# Side-chain changes in a minibinder against a Bacillaceae PilZ domain-containing protein

The target was a PilZ domain-containing protein from Bacillaceae.

Target sequence (possibly a single domain): MHFKREEPFRFLFETPIVGTFSIAKYDNKEIDSKPGPLSVIDLSPKGIKIITPLDLPIFNHQIQLKISFYLNEKPIHITGLCVWKEKRHTEYLYGIEAFNDVEEQAILITELKTYAKKKRDTQ

Starting minibinder sequence: NNFLNANEDPLEGLSKKQRKKQLKKFRKVLPEVEKKVKKYMKKFKKGEYDEKDVQKYVKYKKIYIKIKRAFKKEQQ

The predicted pose of the binder on its target:
């Protein structure tokens, strides 16, 4: 598995962050899906790796997810395209290529900085 | 909220006695929490779930992760 690494860092969570997702687009059509559960495994500026019990048909369809979770008090939203899938026992691991949404990225960076500061201060 | 992230001790700030007591409680409830997580995972795989099922799964999964992390930290 090869990643395009243009950024200097990748944030790995020792404990997965539990959150939710919805399908933002299905074959280029905006839809309003019911939410599904996920856990965030790792995070970088251009991508996110998640795991969920839900089997999404990304092989035959273009599926964009809106992913939501918390590191602190403010919700983080990441929208992106499912680019690969791997079965793990009773769950599925997905690689998501995040879109370059300036507002979403700004919130993410701020929350990551706050999270990193809290962790340093409690050590 | 998911403030119980990497490297954090879920039992931080507790005395040695309080930590031992809390870990004993976790051992007692862990089997039920595991059962709940598995129950909701089965619902998701069947496609037979609603938003309440998702909310309950998130609740129990967070508790499960907290418990597992507490045991892992205690072993270190």

All structures and effects on binding described here were predicted by computation, and none was measured experimentally.

## F44W

The starting design served as the current lead. In its first helix, F44 rested against target P37, P53 and L54. For F44W, predicted binding was sharply down. The mutant could not be placed reliably on the target, so its contacts were unknown, but the larger indole may have been too bulky for this nonpolar patch.

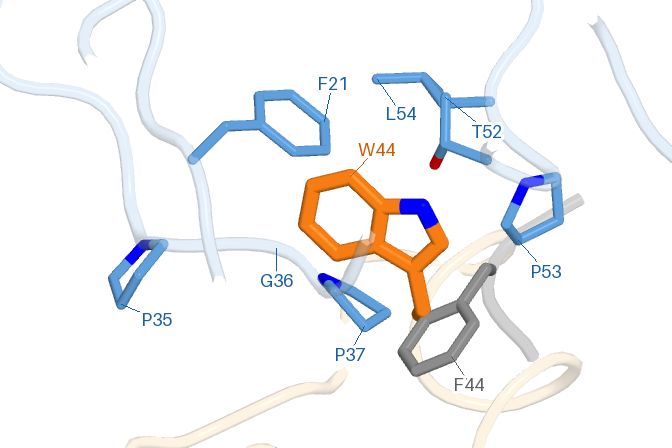
F44W, with the old side chain in gray, the new one in orange, and target residues including P37, P53 and L54 in blue. These views use one predicted model apiece and draw its polar contacts as dashes; some don't hold up in repeat predictions, and the text doesn't count them.

## A6D

Binder A6, in the N-terminal loop, grazed target E14, Y115 and K119. The A6D mutant showed essentially unchanged predicted binding and was not kept. Aspartate only brushed target K119, apparently too loosely to profit from the opposite charge.

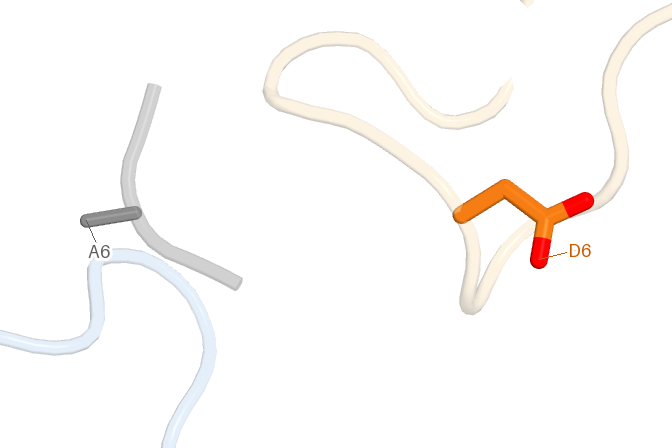
A6D, with the old binder laid onto the new pose and no target residue near enough to be drawn.

## E8Y

In the same binder loop, E8 lay just within reach of target K119 and T122. Upon E8Y, the complex was predicted to form about as readily, and the current lead stood. Tyrosine settled against target T15, while binder L4 met target A116. Such contacts may be worth little if a flexible loop must become ordered to make them.

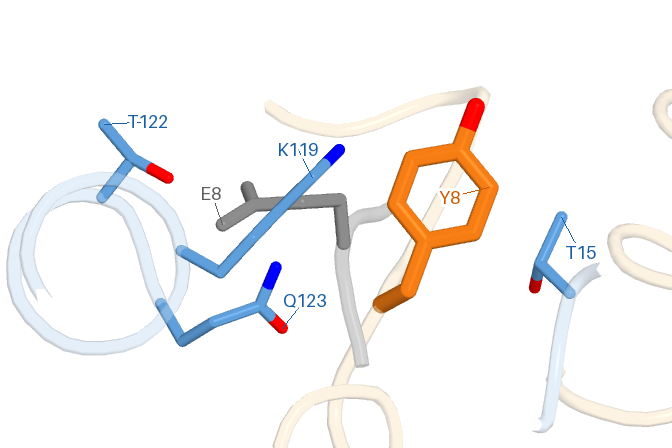
E8Y with target T15, K119, T122 and Q123.

## F44H

F44H put an imidazole in place of the binder phenyl ring that contacted target P37, P53 and L54. The binder bearing it was predicted to underperform the current lead by a wide margin. No dependable binding mode emerged. Histidine is no larger than phenylalanine, so its polarity was a likelier fault than its size.

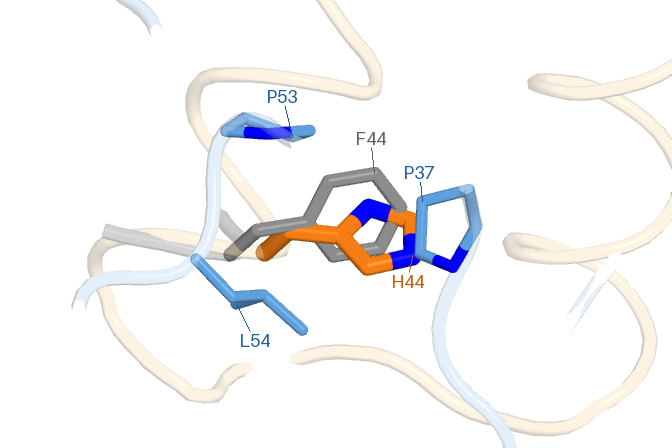
F44H with target P37, P53 and L54.

## F44L, E51Q and Y57R

This mutant combined F44L, facing target P37, P53 and L54, with E51Q and Y57R in the binder's second helix, where the old residues touched target P35 and P37, respectively. With these changes, the modelled interaction was severely undermined. The binder's position became uncertain. Replacing an aromatic ring with a charged group beside proline could have been costly, but no individual change could be blamed.

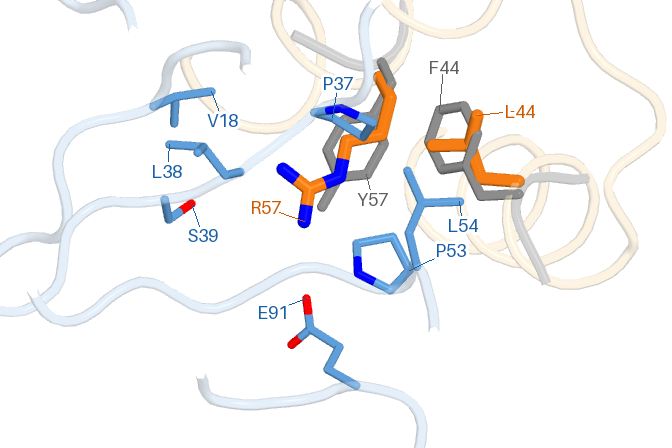
F44L and Y57R laid onto the earlier pose, near target P37, P53, L54 and E91.

## E51M

Binder E51, in the second helix, leaned on target P35. The prediction for E51M was that binding went down. The model offered no trustworthy arrangement of the complex, leaving no contacts to explain the loss. This position may be exposed enough to prefer a charged side chain to a hydrophobic one.

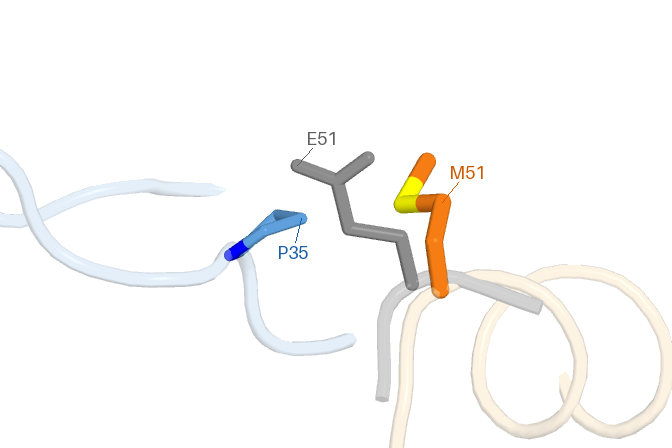
E51M beside target P35.

## M41Q

In the binder's first helix, M41 lay against target T90 and E91. The M41Q mutant showed about the same computed binding and was not carried forward. Glutamine contacted target P53 and hydrogen-bonded to T90, suggesting an even trade between methionine's packing and a polar interaction.

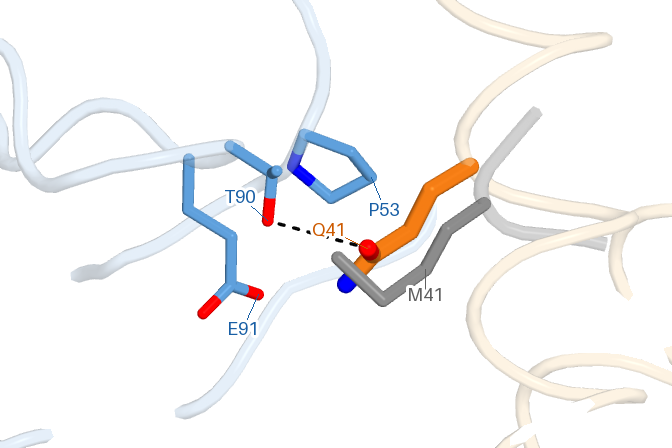
M41Q with target P53, T90 and E91.

## N2S, E8D and V58K

Binder N2 had no lasting target contact, E8 skimmed target K119 and T122, and V58 in the second helix sat on target V18. Upon N2S, E8D and V58K, the complex was predicted to form far less readily. Its geometry could not be established. A charge introduced against hydrophobic target V18 was a plausible cause, although V58K was never examined alone.

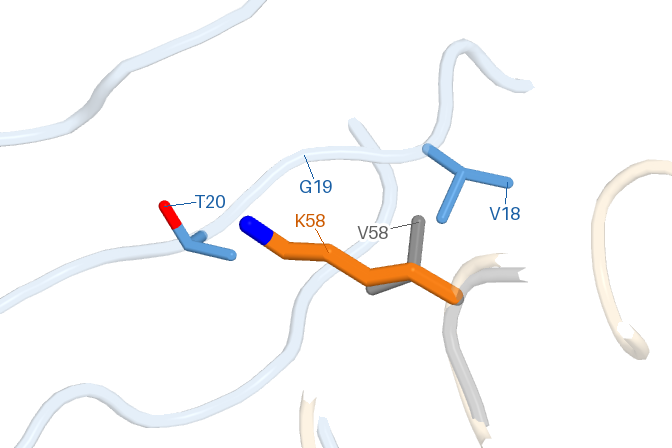
V58K laid onto the earlier pose, with target V18, G19 and T20.

## L4Y, N5D and E8Y

These changes all fell in the binder's N-terminal loop, where L4 had no consistent partner, N5 grazed target Y115, and E8 grazed target K119 and T122. The binder bearing L4Y, N5D and E8Y was predicted to perform like the current lead, which was retained.

Binder D5 contacted target F11, F13 and E14 and hydrogen-bonded to the backbone of E14 and T15. Binder Y8 met target T15 and K119, while Y4 brushed target F11 and L12. Again, added loop contacts brought no evident benefit.

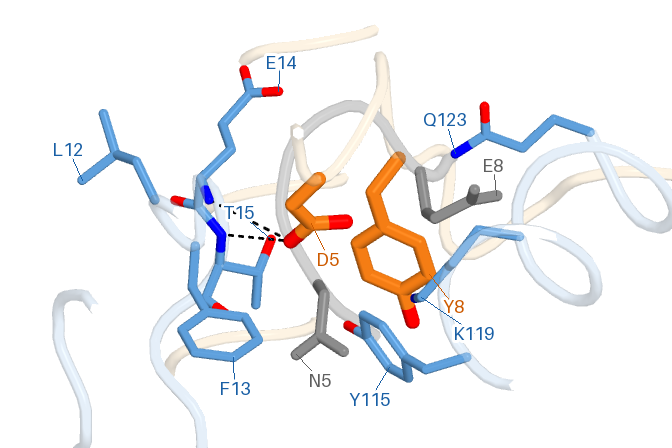
N5D and E8Y near target F13, E14, T15 and K119, with the old binder laid onto the new pose.

## N1D, Y49F and V54I

Binder N1 hydrogen-bonded to target E73, and V54 rested on target G36 and P37. Between the binder's helices, Y49 lay against target K34 and L54, its backbone hydrogen-bonding to K34. Owing to N1D, Y49F and V54I together, the predicted interaction was greatly weakened. No reliable placement was found. Repulsion from target E73, loss of the tyrosine hydroxyl or crowding at target P37 could each have contributed.

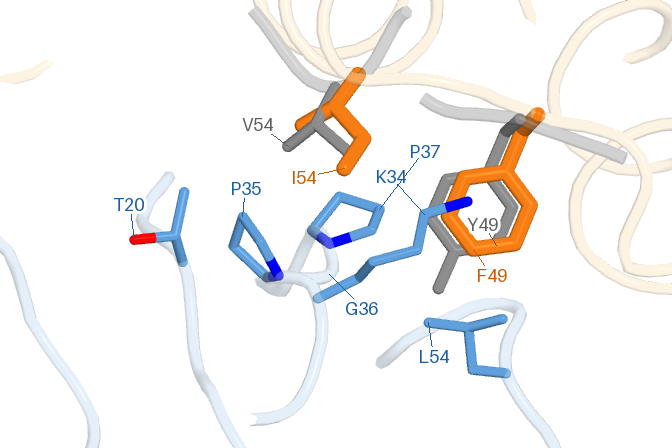
Y49F and V54I with target K34, P35, G36, P37 and L54.

## N2D, E8Q and F44E

N2D and E8Q altered binder loop residues with little or no hold on the target, while F44E replaced the ring on target P37, P53 and L54. Predicted binding fell steeply. The mutant had no well-defined binding mode. The cost of burying a carboxylate against proline and leucine was the likeliest explanation, though the loop changes could not be excluded.

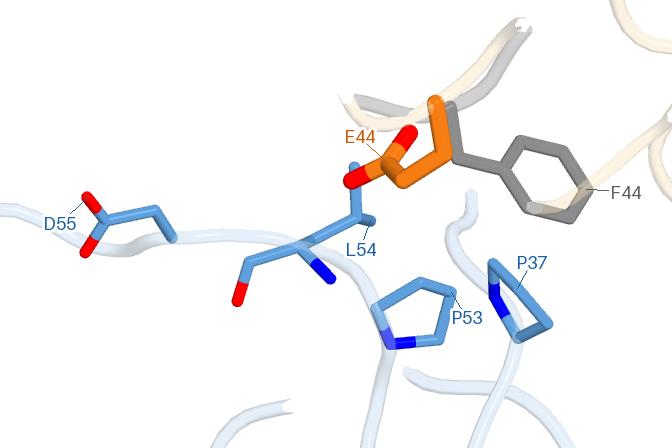
F44E laid onto the earlier pose, with target P37, P53, L54 and D55.

## N2W, F3T and Y49E

In the binder's loops, N2 lacked a stable partner, F3 contacted target L71, N72 and E73, and Y49 contacted target K34 and L54. The mutant carrying N2W, F3T and Y49E showed much poorer predicted binding. It could not be positioned with confidence. Loss of aromatic packing at either binder position 3 or 49 may have been responsible.

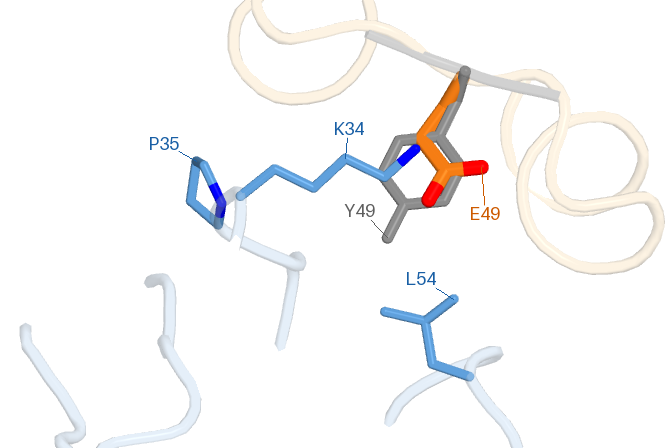
Y49E laid onto the earlier pose, with target K34, P35 and L54.

## E12Q

Binder loop residue E12 made only glancing contact with target T122. Upon E12Q, the complex was expected to form about as readily as before, and the change was set aside. Glutamine lay against target T122 and hydrogen-bonded to its backbone, while the backbone of binder G47 bonded to target K34. These bonds may merely have replaced similar ones to water.

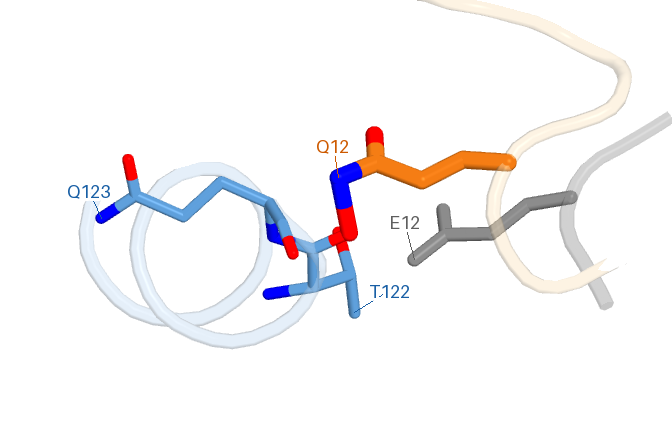
E12Q with target T122 and Q123.

## R69H

Late in the binder's second helix, R69 hydrogen-bonded to target T15. The binder bearing R69H outperformed the current lead in the prediction and took its place. Histidine hydrogen-bonded to target E14 and nestled against E14 and T15, and the binder shifted on the target. The compact ring may have let the helix sit more favorably against this target loop.

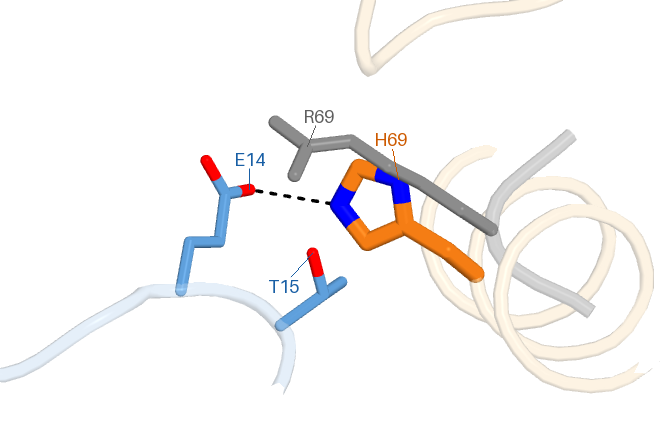
R69H with target E14 and T15.

## E12L, Y57W and K62Y

In the current lead, now carrying H69, binder E12, Y57 and K62 touched target T122, P37 and V18, respectively. With E12L, Y57W and K62Y, the modelled interaction was undermined, and the mutant was dropped.

Binder W57 spread across target V18, P37 and L38, and binder A6 gained contacts with target L71 and Y115, including a backbone hydrogen bond to L71. However, binder L12 lost its hold and Y62 scarcely reached target V18. The losses may have outweighed the gains, but the contacts alone did not settle the cause.

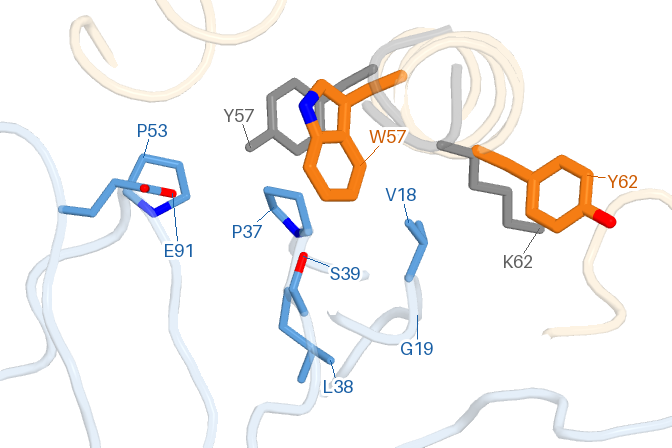
Y57W and K62Y with target residues including V18, P37 and L38.

## V58P, I65L and H69R

Along the binder's second helix, V58 touched target V18, I65 touched target T15 and P16, and H69 engaged target E14 and T15. For V58P, I65L and the reversion H69R, predicted binding was far down. No credible complex was obtained. Because arginine at position 69 had allowed a defined complex in the starting design, suspicion fell mainly on proline, which lacks the amide hydrogen needed within a helix.

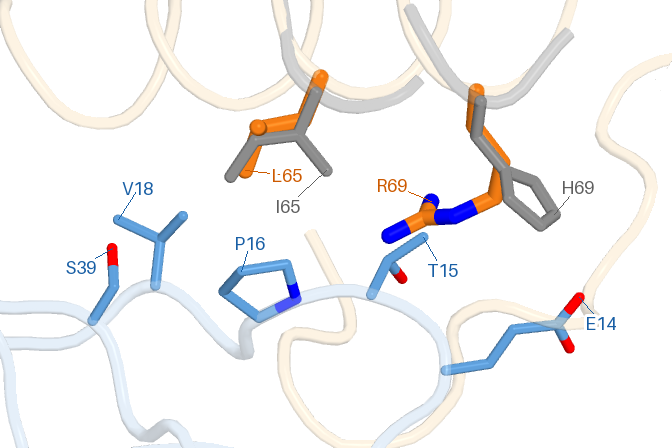
I65L and H69R laid onto the earlier pose, near target E14, T15 and P16.

## F44I

In the current lead, binder F44 rested on target P37 and P53. Upon F44I, the complex was predicted to form more readily, and this mutant became the current lead. Isoleucine contacted target P37 and L54, and neighboring binder K45 gained contact with target P53.

A compact hydrocarbon probably suited this patch better than the bulk of tryptophan or the polarity of histidine and glutamate. Leucine had appeared only alongside other changes and before R69H, so its poor showing could have reflected either that context or its different branching.

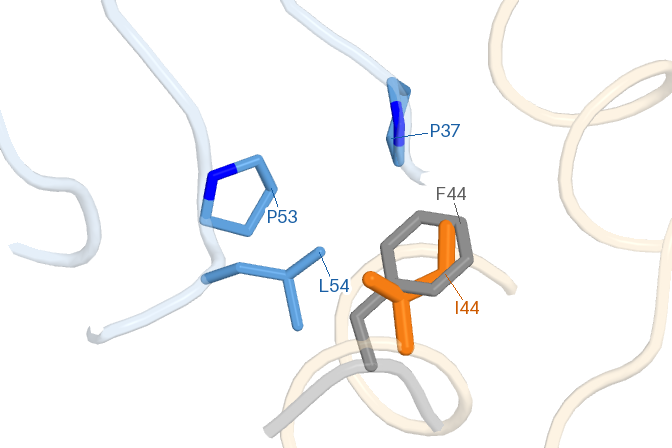
F44I with target P37, P53 and L54.

## V58M, K62R and I65F

On one face of the binder's second helix, V58 and K62 contacted target V18, and I65 contacted target T15 and P16. Through V58M, K62R and I65F, the predicted interaction was reinforced, and all three changes were kept.

Binder M58 extended over target V18, G19 and T20. Binder R62 stayed against target V18 and hydrogen-bonded to its backbone, while F65 covered target T15, P16, V18 and S39. Target E91 gained a hydrogen bond from binder Y57 and a salt bridge with binder K61, although binder H69 lost contact with target T15. Larger side chains seemingly covered the target strand more fully, but the credit could not be divided among them.

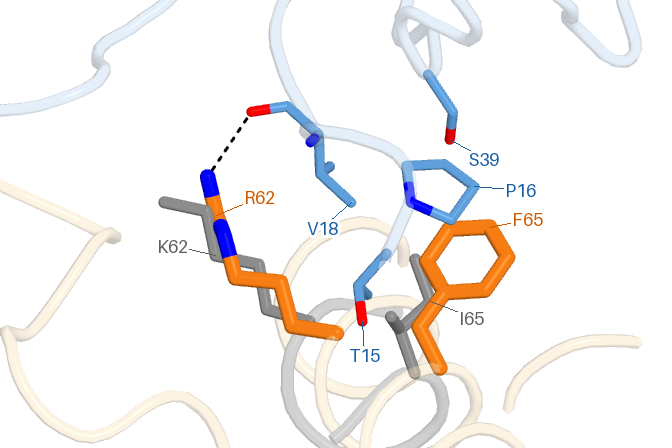
I65F and K62R with target T15, P16, V18 and S39.

## The design combining F44I, V58M, K62R, I65F and R69H

The best design overall carried these five changes. It was predicted to bind far better than the starting design, and its interface was modelled with confidence.

Final sequence: NNFLNANEDPLEGLSKKQRKKQLKKFRKVLPEVEKKVKKYMKKIKKGEYDEKDVQKYMKYKRIYFKIKHAFKKEQQ

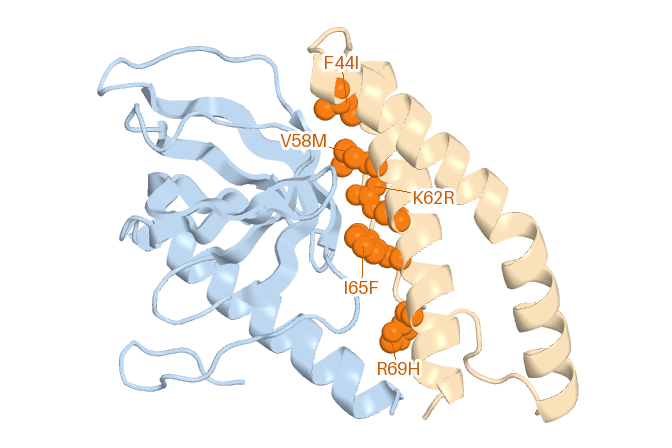
The whole final complex, with the target in pale blue, the binder in pale orange and the side chains that differ from the start as orange spheres.

The predictions favored a binder whose helices covered two largely nonpolar target patches. At target P37, P53 and L54, they preferred a compact hydrophobic residue at binder position 44, best met by isoleucine and supported by binder V54 and Y57. Around target V18, they favored a flexible hydrophobe at binder position 58, a long hydrogen-bond donor at 62 and an aromatic ring at 65, assessed only as a set. Bordering these patches, binder H69 lay against target E14, binder Y57 and K61 made polar contacts with target E91, and binder Y49 held target K34 and P35.

The predictions disfavored tryptophan or histidine at binder position 44 and methionine at 51. Evidence from combined changes also argued, less firmly, against a charge at 44 or 58, proline in the second helix, and replacing binder Y49 or Y57. Extra contacts from the N-terminal loop brought no clear advantage, and every predicted gain came from helical side chains that already faced the target.